# An antibody Fv against a Bradyrhizobium DUF4142 protein

The target is a DUF4142 domain-containing protein from Bradyrhizobium, and the sequence used may be one domain of it.

Target sequence: MDRAMHVQHLEEAERHIAQGEGHIVEQEDRIANLARDGHDTTEARKLLDNFYATQMLHIQHRDRIREELEQ

Starting Fv: VH: EVQLVQSGAEVKKPGASVKVSCKASGYDITRGDLHWVRQAPGQGLEWIGGIDPKDGETYYRRKFQGRVTMTADTSTSTVYMELSSLRSEDTAVYYCARVWHFLTTGIKVFVYWGQGTLVTVSS VL: DVQVTQSPSSLSASVGDRVTITCRSSQSLINDYGHNALSWYLHKPGKAPQLLIYDASTRVSGVPDRFSGSGSGTDFTLTISSLQPEDFATYYCLQDLDNVFTFGQGTKVEIK

Predicted structure:
Amino acid sequence: MDRAMHVQHLEEAERHIAQGEGHIVEQEDRIANLARDGHDTTEARKLLDNFYATQMLHIQHRDRIREELEQ
Amino acid sequence: EVQLVQSGAEVKKPGASVKVSCKASGYDITRGDLHWVRQAPGQGLEWIGGIDPKDGETYYRRKFQGRVTMTADTSTSTVYMELSSLRSEDTAVYYCARVWHFLTTGIKVFVYWGQGTLVTVSS
Amino acid sequence: DVQVTQSPSSLSASVGDRVTITCRSSQSLINDYGHNALSWYLHKPGKAPQLLIYDASTRVSGVPDRFSGSGSGTDFTLTISSLQPEDFATYYCLQDLDNVFTFGQGTKVEIK
Repeated sequence: MDRAMHVQHLEEAERHIAQGEGHIVEQEDRIANLARDGHDTTEARKLLDNFYATQMLHIQHRDRIREELEQ
Repeated sequence: EVQLVQSGAEVKKPGASVKVSCKASGYDITRGDLHWVRQAPGQGLEWIGGIDPKDGETYYRRKFQGRVTMTADTSTSTVYMELSSLRSEDTAVYYCARVWHFLTTGIKVFVYWGQGTLVTVSS
Repeated sequence: DVQVTQSPSSLSASVGDRVTITCRSSQSLINDYGHNALSWYLHKPGKAPQLLIYDASTRVSGVPDRFSGSGSGTDFTLTISSLQPEDFATYYCLQDLDNVFTFGQGTKVEIK
């Protein structure tokens, strides 16, 4: 894989991380609103944990690409 | 991009203090703790402590209590770790890292790491 | 006050070998949620640590299937079923009970 393709893949990975941060923030806000209004937060907390798991994948993928570019 | 960027390498004399910064970008630092971990040459990883930037609450490893101070400046998205009364054994690479707390399991993990800051303590 | 002890401190192995690293805690790492507050990290010089396993046995998506974690309570194991060239690194267990963290002393896996 040439350097230009690695750079493109890095940019895509960064976009996924940014999207994931946005989803996490929105879900944290949903949980806070549910709790404030006295609603059950069980399913919302499960979804947040799934967003964390997905975000870990994106971070590790981005870090792998960075390492390849630095070799 | 989402990252933690630390201040540059430092060379200090025994007895001095060092203050290392960790600037977050791409996320709101009030949404989770930032922690500090170091590695001395030939040694393993060692947790130093952490800070919740939202309220400034800190947690220090007992070994560092009295020598370490962690602070946060939310207006600049930056946390700081200051280590005083430096000794040669404080020579290490210092990392800041973001911790996530899984709400359904209570598990905590380090997920974002700064690039590390080499602090050298020598005469 | 939680101590974690890794074994061995180092080992030499060849590509294709099965590697087993143990982590023992001075007290149970089962948290108030009933989950194991124990994770495994890989660390190479000059790079940030990489999370491999959390909750004792849950592999991070994208981490190769050759990595597996097992154990509960006080005794934990990381297994690499068939060592690859990129796996030569130092491995750490980490406990996350309460508001504090304790790393094991590390296990350096070196090429034979």

The site is helical and draws on two stretches of the target, E14 to I31 and R45 to E67, which mix charged and hydrophobic side chains. Binder residues are marked HC (heavy chain) or LC (light chain), and unmarked residues belong to the target. Numbering is sequential along each chain and follows no antibody scheme. All structures and binding effects described here are computed, not measured.

## CDR-H3 and the surrounding loops

Mutant 1 combines HC W100->V, HC L103->N and LC V60->D. In the starting design, HC W100 rests against I24, Y52, Q55 and M56, HC L103 contacts R45 and L48 and makes a backbone hydrogen bond to D49, and LC V60 touches M56. Grafting these substitutions onto the starting design is predicted to loosen its grip greatly. No reliable pose emerges, plausibly because three hydrophobic contacts shrink or turn polar at once.

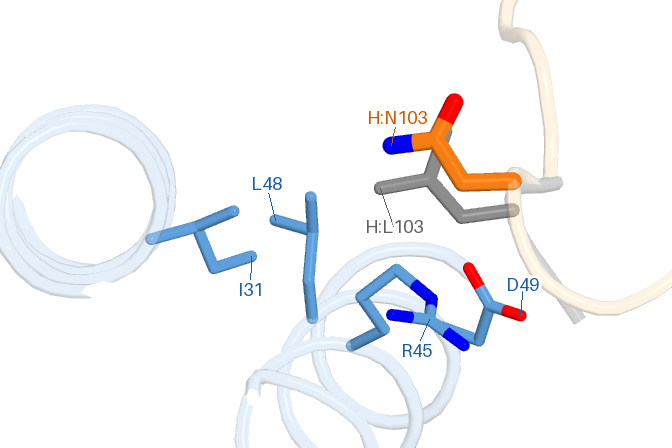
HC L103->N laid onto the earlier pose near I31, R45, L48 and D49, with the old side chain gray, the new one orange and target residues blue. In every panel, a dashed line is a polar contact in that particular model; the description keeps to bonds found in a majority of the models.

Mutant 2 carries HC T104->Q and LC V60->T. HC T104 lies against R45, K46 and D49, with backbone and side-chain hydrogen bonds to D49, while LC V60 meets M56. The pair is annotated as affinity-reducing in the prediction. Glutamine keeps the packing and backbone bond but loses the side-chain bond, and LC T60 only grazes M56 and Q60. Either loss could be responsible.

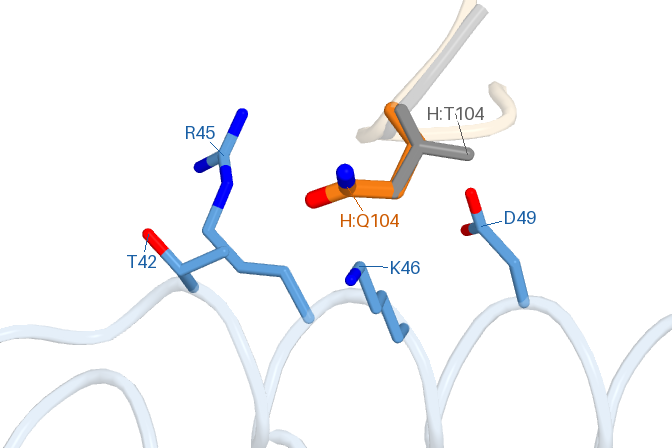
HC T104->Q beside target T42, R45, K46 and D49.

Mutant 3 pairs HC G26->K with HC F102->N. The glycine scarcely reaches E21, and the phenylalanine lies across D49, Y52 and M56. The model expects binding to fall sharply. The Fv cannot be placed with confidence; losing the aromatic ring is a likely cause, although the lysine may contribute.

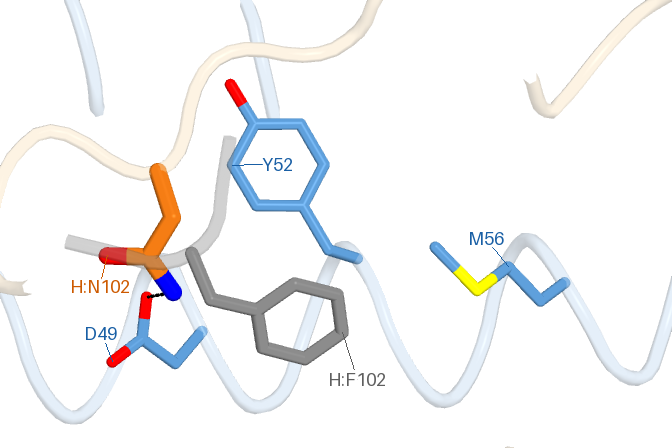
HC F102->N with target D49, Y52 and M56.

Mutant 4 introduces HC D52->S in CDR-H2 and HC I107->V in CDR-H3, where neither residue has a steady target contact. This sequence is predicted to bind more tightly and becomes the best design so far. The new residues also lack steady contacts, and LC S61 leaves L57, so the contacts do not explain the gain.

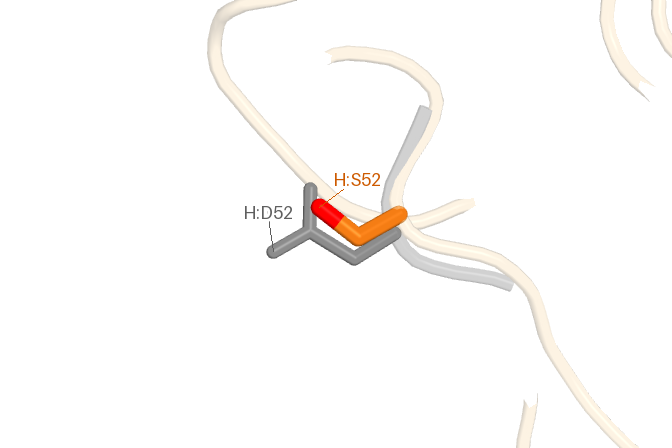
HC D52->S, with no target residue near enough to draw.

Mutant 5 adds HC W100->M and HC H101->P. The tryptophan contacts I24, Y52, Q55 and M56, while the histidine brushes Y52. The computed verdict is beneficial, and both substitutions are carried forward. Methionine keeps all those partners except I24, and proline settles against Y52. HC V111 also reaches I59, and LC Q50 hydrogen-bonds to Q60, suggesting that the altered loop lets its neighbours sit closer.

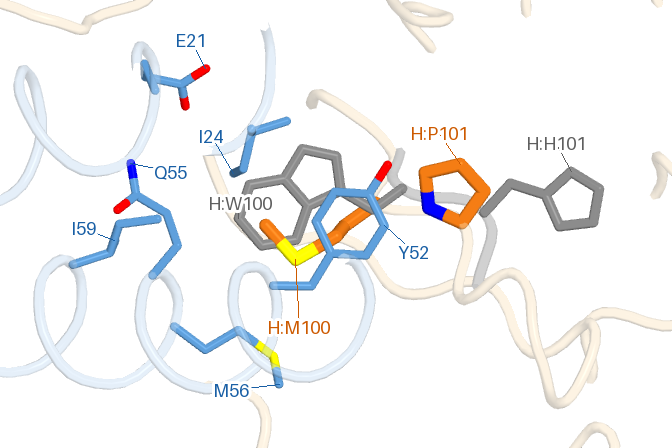
HC W100->M and HC H101->P among target I24, Y52, Q55, M56 and I59.

## CDR-H1 and the length of CDR-H3

Mutant 6 combines HC R31->E, HC P101->W and HC V111->M. The arginine touches V25 and forms salt bridges with E28 and D29, the proline meets Y52, and the valine contacts M56 and I59. Adding these to the best design so far greatly loosens its predicted grip. No dependable pose results. Glutamate facing two carboxylates is probably repelled, and the two bulkier residues may crowd CDR-H3.

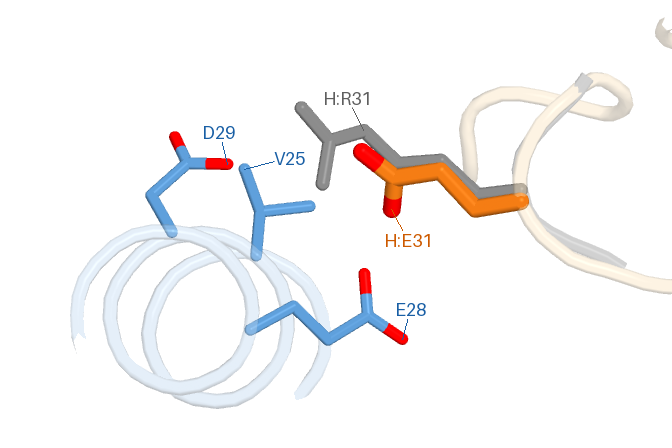
HC R31->E laid onto the earlier pose beside target V25, E28 and D29.

Mutant 7 carries HC F110->Y and LC D96->E, at positions without lasting target contact. The predicted annotation is affinity-neutral, and the pair is not retained. Neither conservative replacement engages the target, which may explain the tolerance. Elsewhere, HC E1 gains a salt bridge to R66 and HC Y112 leans on E21, without evident benefit.

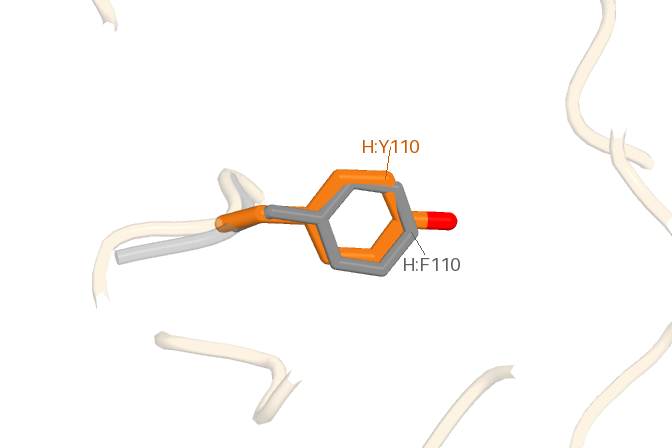
HC F110->Y, with no target residue within drawing range.

Mutant 8 introduces HC P101->M, HC L103->Y and HC T105->Y. The proline rests on Y52, the leucine contacts R45 and L48 with backbone bonds to R45 and D49, and the threonine skims D49. Binding is expected to fall steeply. HC M101 only grazes D49 and Y52, HC Y103 loses L48 and the bond to R45, and HC Y105 has no steady partner. HC M100 also leaves Q55 and M56, suggesting that the added bulk unseats the loop.

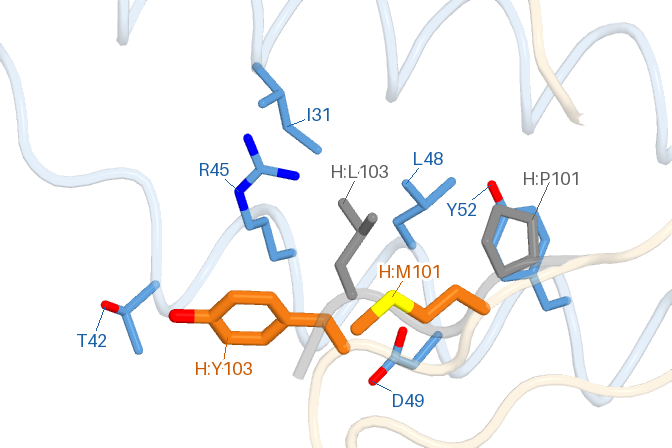
HC L103->Y and HC P101->M near target R45, L48, D49 and Y52.

Mutant 9 pairs HC R31->I with HC F102->A, replacing the arginine at V25, E28 and D29 and the ring over D49, Y52 and M56. This sequence is predicted to bind far more loosely. Its pose is uncertain, but isoleucine cannot form salt bridges and alanine covers little surface, so both may contribute.

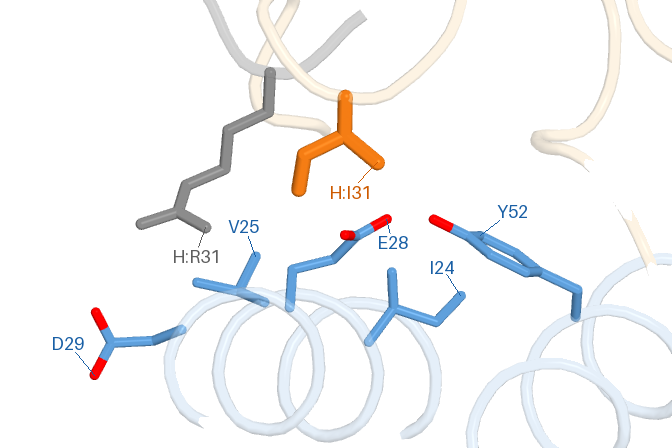
HC R31->I with target I24, V25, E28, D29 and Y52.

Mutant 10 carries HC R31->D and HC Y112->V. The arginine pairs with E28 and D29, while the tyrosine contacts I17 and I59 and hydrogen-bonds to E21 and Q55. The computed verdict is strongly detrimental. Aspartate puts a like charge near E28, valine keeps only I59, and the HC M100 contact with M56 disappears. Repulsion and lost hydrogen bonds probably act together.

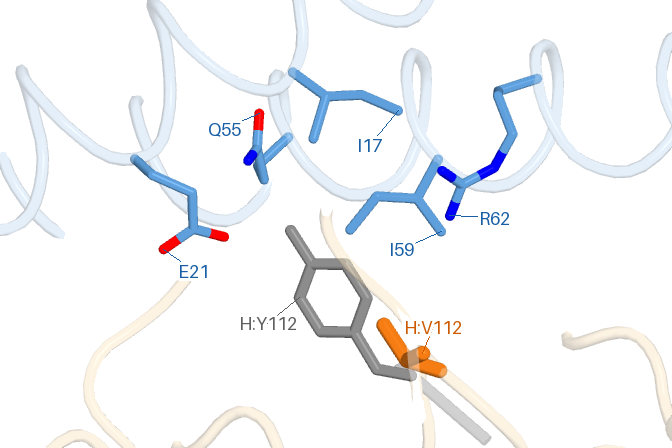
HC Y112->V among target I17, E21, Q55, I59 and R62.

Mutant 11 introduces HC T104->R and HC V111->T. The old threonine touches R45 and K46 and bonds to D49, and the valine meets M56 and I59. Grafting the pair onto the best design so far loosens its modelled grip. HC R104 retains only K46 and the backbone bond to D49, and HC T111 only M56. Despite its complementary charge, arginine forms no salt bridge with D49, perhaps because it is too long and sits beside basic R45 and K46.

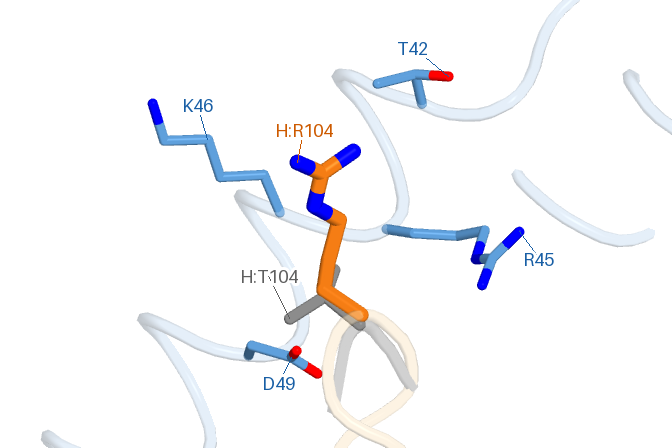
HC T104->R beside target T42, R45, K46 and D49.

Mutant 12 combines HC R31->T, HC V111->Q and HC Y112->N. The arginine bridges to E28 and D29, the valine contacts M56 and I59, and the tyrosine spans I17, E21, Q55 and I59. The prediction marks the set as strongly affinity-reducing. No trustworthy pose is found, plausibly because these polar replacements supply neither the positive charge nor the hydrophobic surface of the originals.

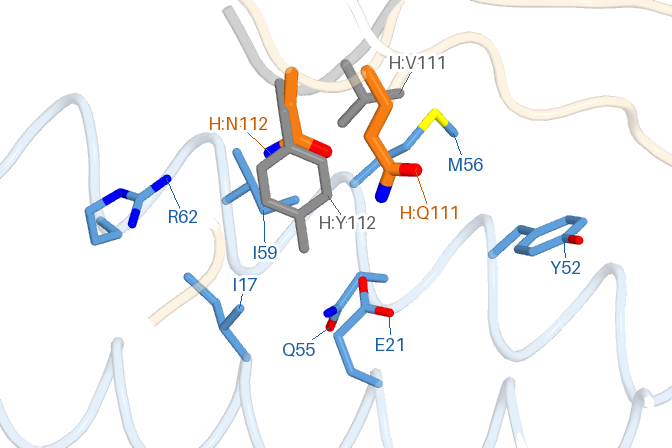
HC Y112->N and HC V111->Q with target I17, E21, Q55, M56 and I59.

## The CDR-H3 tip and the surface around M56

Mutant 13 carries HC L103->F, HC T104->S and HC Y112->H. The leucine rests on R45 and L48, the threonine on R45, K46 and D49, and the tyrosine on I17 and I59 while bonding to E21 and Q55. The model expects a large drop in binding. Phenylalanine keeps the leucine's packing partners, serine keeps the D49 bonds but loses the packing, and histidine retains only I59. The missing threonine methyl and the shorter reach of histidine may both matter.

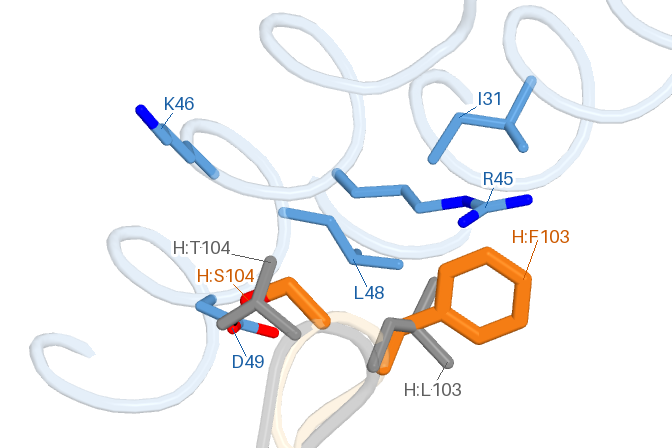
HC L103->F and HC T104->S near target I31, R45, K46, L48 and D49.

Mutant 14 pairs HC F102->Y, at the contact with D49, Y52 and M56, and HC L103->W, at the contact with R45 and L48. The resulting sequence is predicted to bind much more loosely. Both new rings keep those partners, but HC M100 and LC Y54 lose M56 as LC L51 gains it, and LC Q50 loses its bond to Q60. A larger tip may shift the rest of the interface.

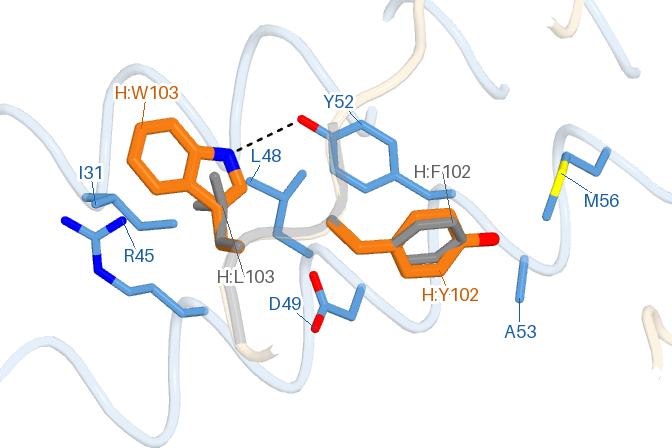
HC L103->W and HC F102->Y against target R45, L48, D49, Y52 and M56.

Mutant 15 introduces HC R31->Y and HC F102->N, changing the partner of V25, E28 and D29 and the residue covering D49, Y52 and M56. The modelled verdict is severely detrimental. The complex has no well-defined arrangement, as in the other mutants lacking a ring at HC 102, although loss of the salt bridges could matter as much.

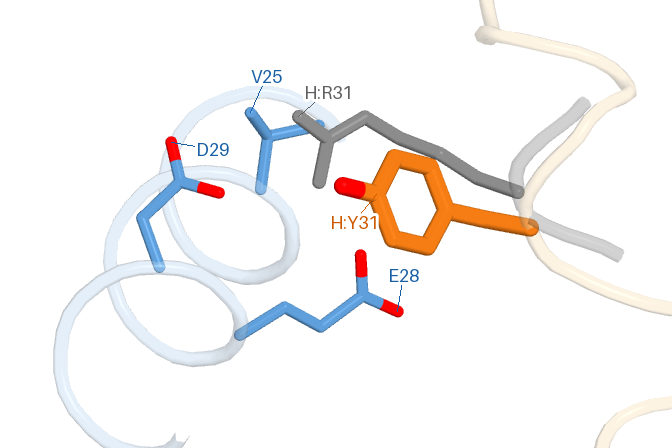
HC R31->Y laid onto the earlier pose near target V25, E28 and D29.

Mutant 16 carries HC T104->Q and LC Y54->S. The threonine contacts R45 and K46 and bonds to D49, and the framework tyrosine lies against M56. Placing both on the best design so far is predicted to loosen its grip. Glutamine loses R45 and the side-chain bond to D49, serine makes no steady contact, and HC M100 also leaves M56. Weaker anchoring at D49 and thinner cover over M56 are likely causes.

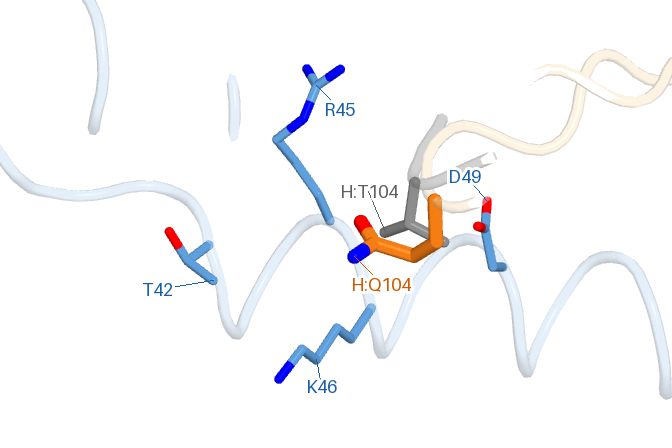
HC T104->Q with target T42, R45, K46 and D49.

## The surfaces around Y52 and E28

Mutant 17 combines HC M100->F, HC P101->H and LC D96->E. The methionine contacts Y52, Q55 and M56, the proline meets Y52, and the aspartate has no steady target partner. The predicted annotation is affinity-enhancing, and all three are carried forward. Phenylalanine keeps the methionine's partners, the restored histidine brushes D49 and Y52, and LC E96 stays unengaged. HC E1 gains R66 and LC L51 gains M56, while HC V111 loses I59. A rigid, medium-sized ring may fit here better than methionine or tryptophan, although no mutant isolates it.

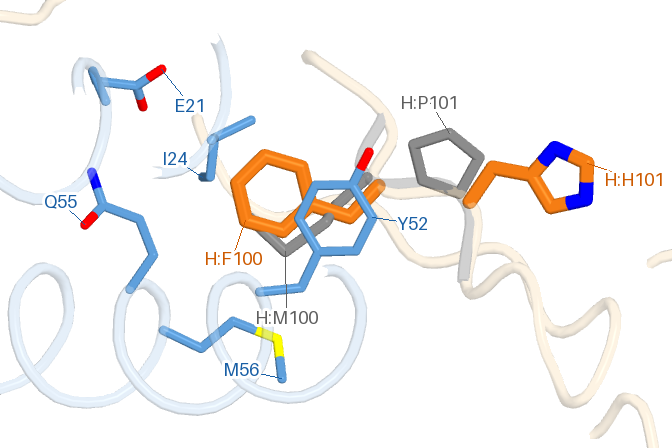
HC M100->F and HC P101->H among target E21, I24, Y52, Q55 and M56.

Mutant 18 pairs HC R31->F with HC H101->Q. The arginine touches V25 and bridges to E28 and D29, while the histidine skims D49 and Y52. Binding is expected to fall sharply. Glutamine makes the same light contacts as histidine, whereas phenylalanine merely rests against E28, pointing to the lost salt bridges as the likelier cause.

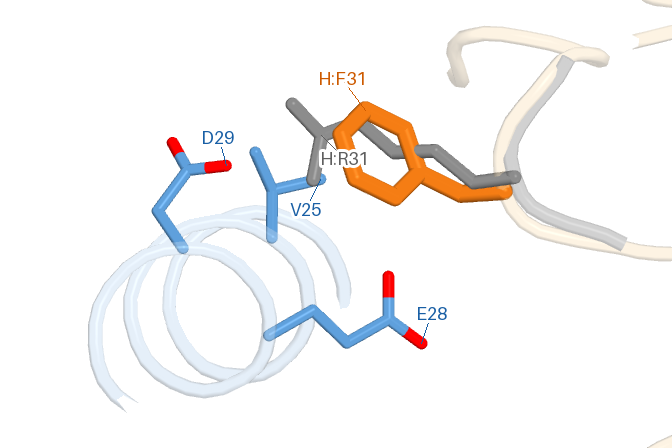
HC R31->F beside target V25, E28 and D29.

## The whole interface

The best design overall is mutant 17, which differs from the start by HC D52->S, HC W100->F, HC I107->V and LC D96->E. It is predicted to bind far better than the starting Fv, and its interface is modelled with confidence.

Final Fv: VH: EVQLVQSGAEVKKPGASVKVSCKASGYDITRGDLHWVRQAPGQGLEWIGGISPKDGETYYRRKFQGRVTMTADTSTSTVYMELSSLRSEDTAVYYCARVFHFLTTGVKVFVYWGQGTLVTVSS VL: DVQVTQSPSSLSASVGDRVTITCRSSQSLINDYGHNALSWYLHKPGKAPQLLIYDASTRVSGVPDRFSGSGSGTDFTLTISSLQPEDFATYYCLQELDNVFTFGQGTKVEIK

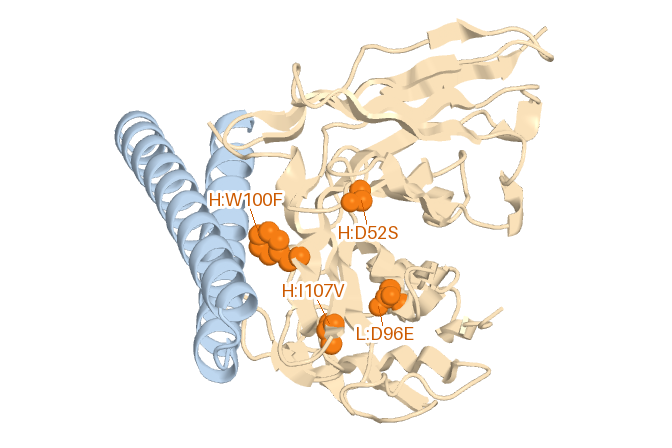
The final complex, with the target pale blue, the binder pale orange and side chains that differ from the start as orange spheres.

Because every mutant changes several residues, preferences at single positions remain inferences. The predictions favor a hydrophobic centre over Y52 and M56, with phenylalanine at HC 100 and HC 102, and with HC V111, LC L51, LC Y54 and LC V60 gathered around M56. HC 100 accepts several large nonpolar side chains, and HC 101 accommodates histidine or proline. At the loop tip, the preference is for leucine at HC 103 against R45 and L48, and for threonine at HC 104, which both packs and hydrogen-bonds to D49.

Around this centre, the predictions favor arginine at HC 31 opposite E28 and D29, and tyrosine at HC 112 to reach E21 and Q55. HC R98 also forms a salt bridge with E21, though no mutant tests it. The changes to avoid, on these predictions, are removing or reversing the charge at HC 31, stripping the ring from HC 102, enlarging the loop tip, shortening HC 112 and placing small polar side chains against M56.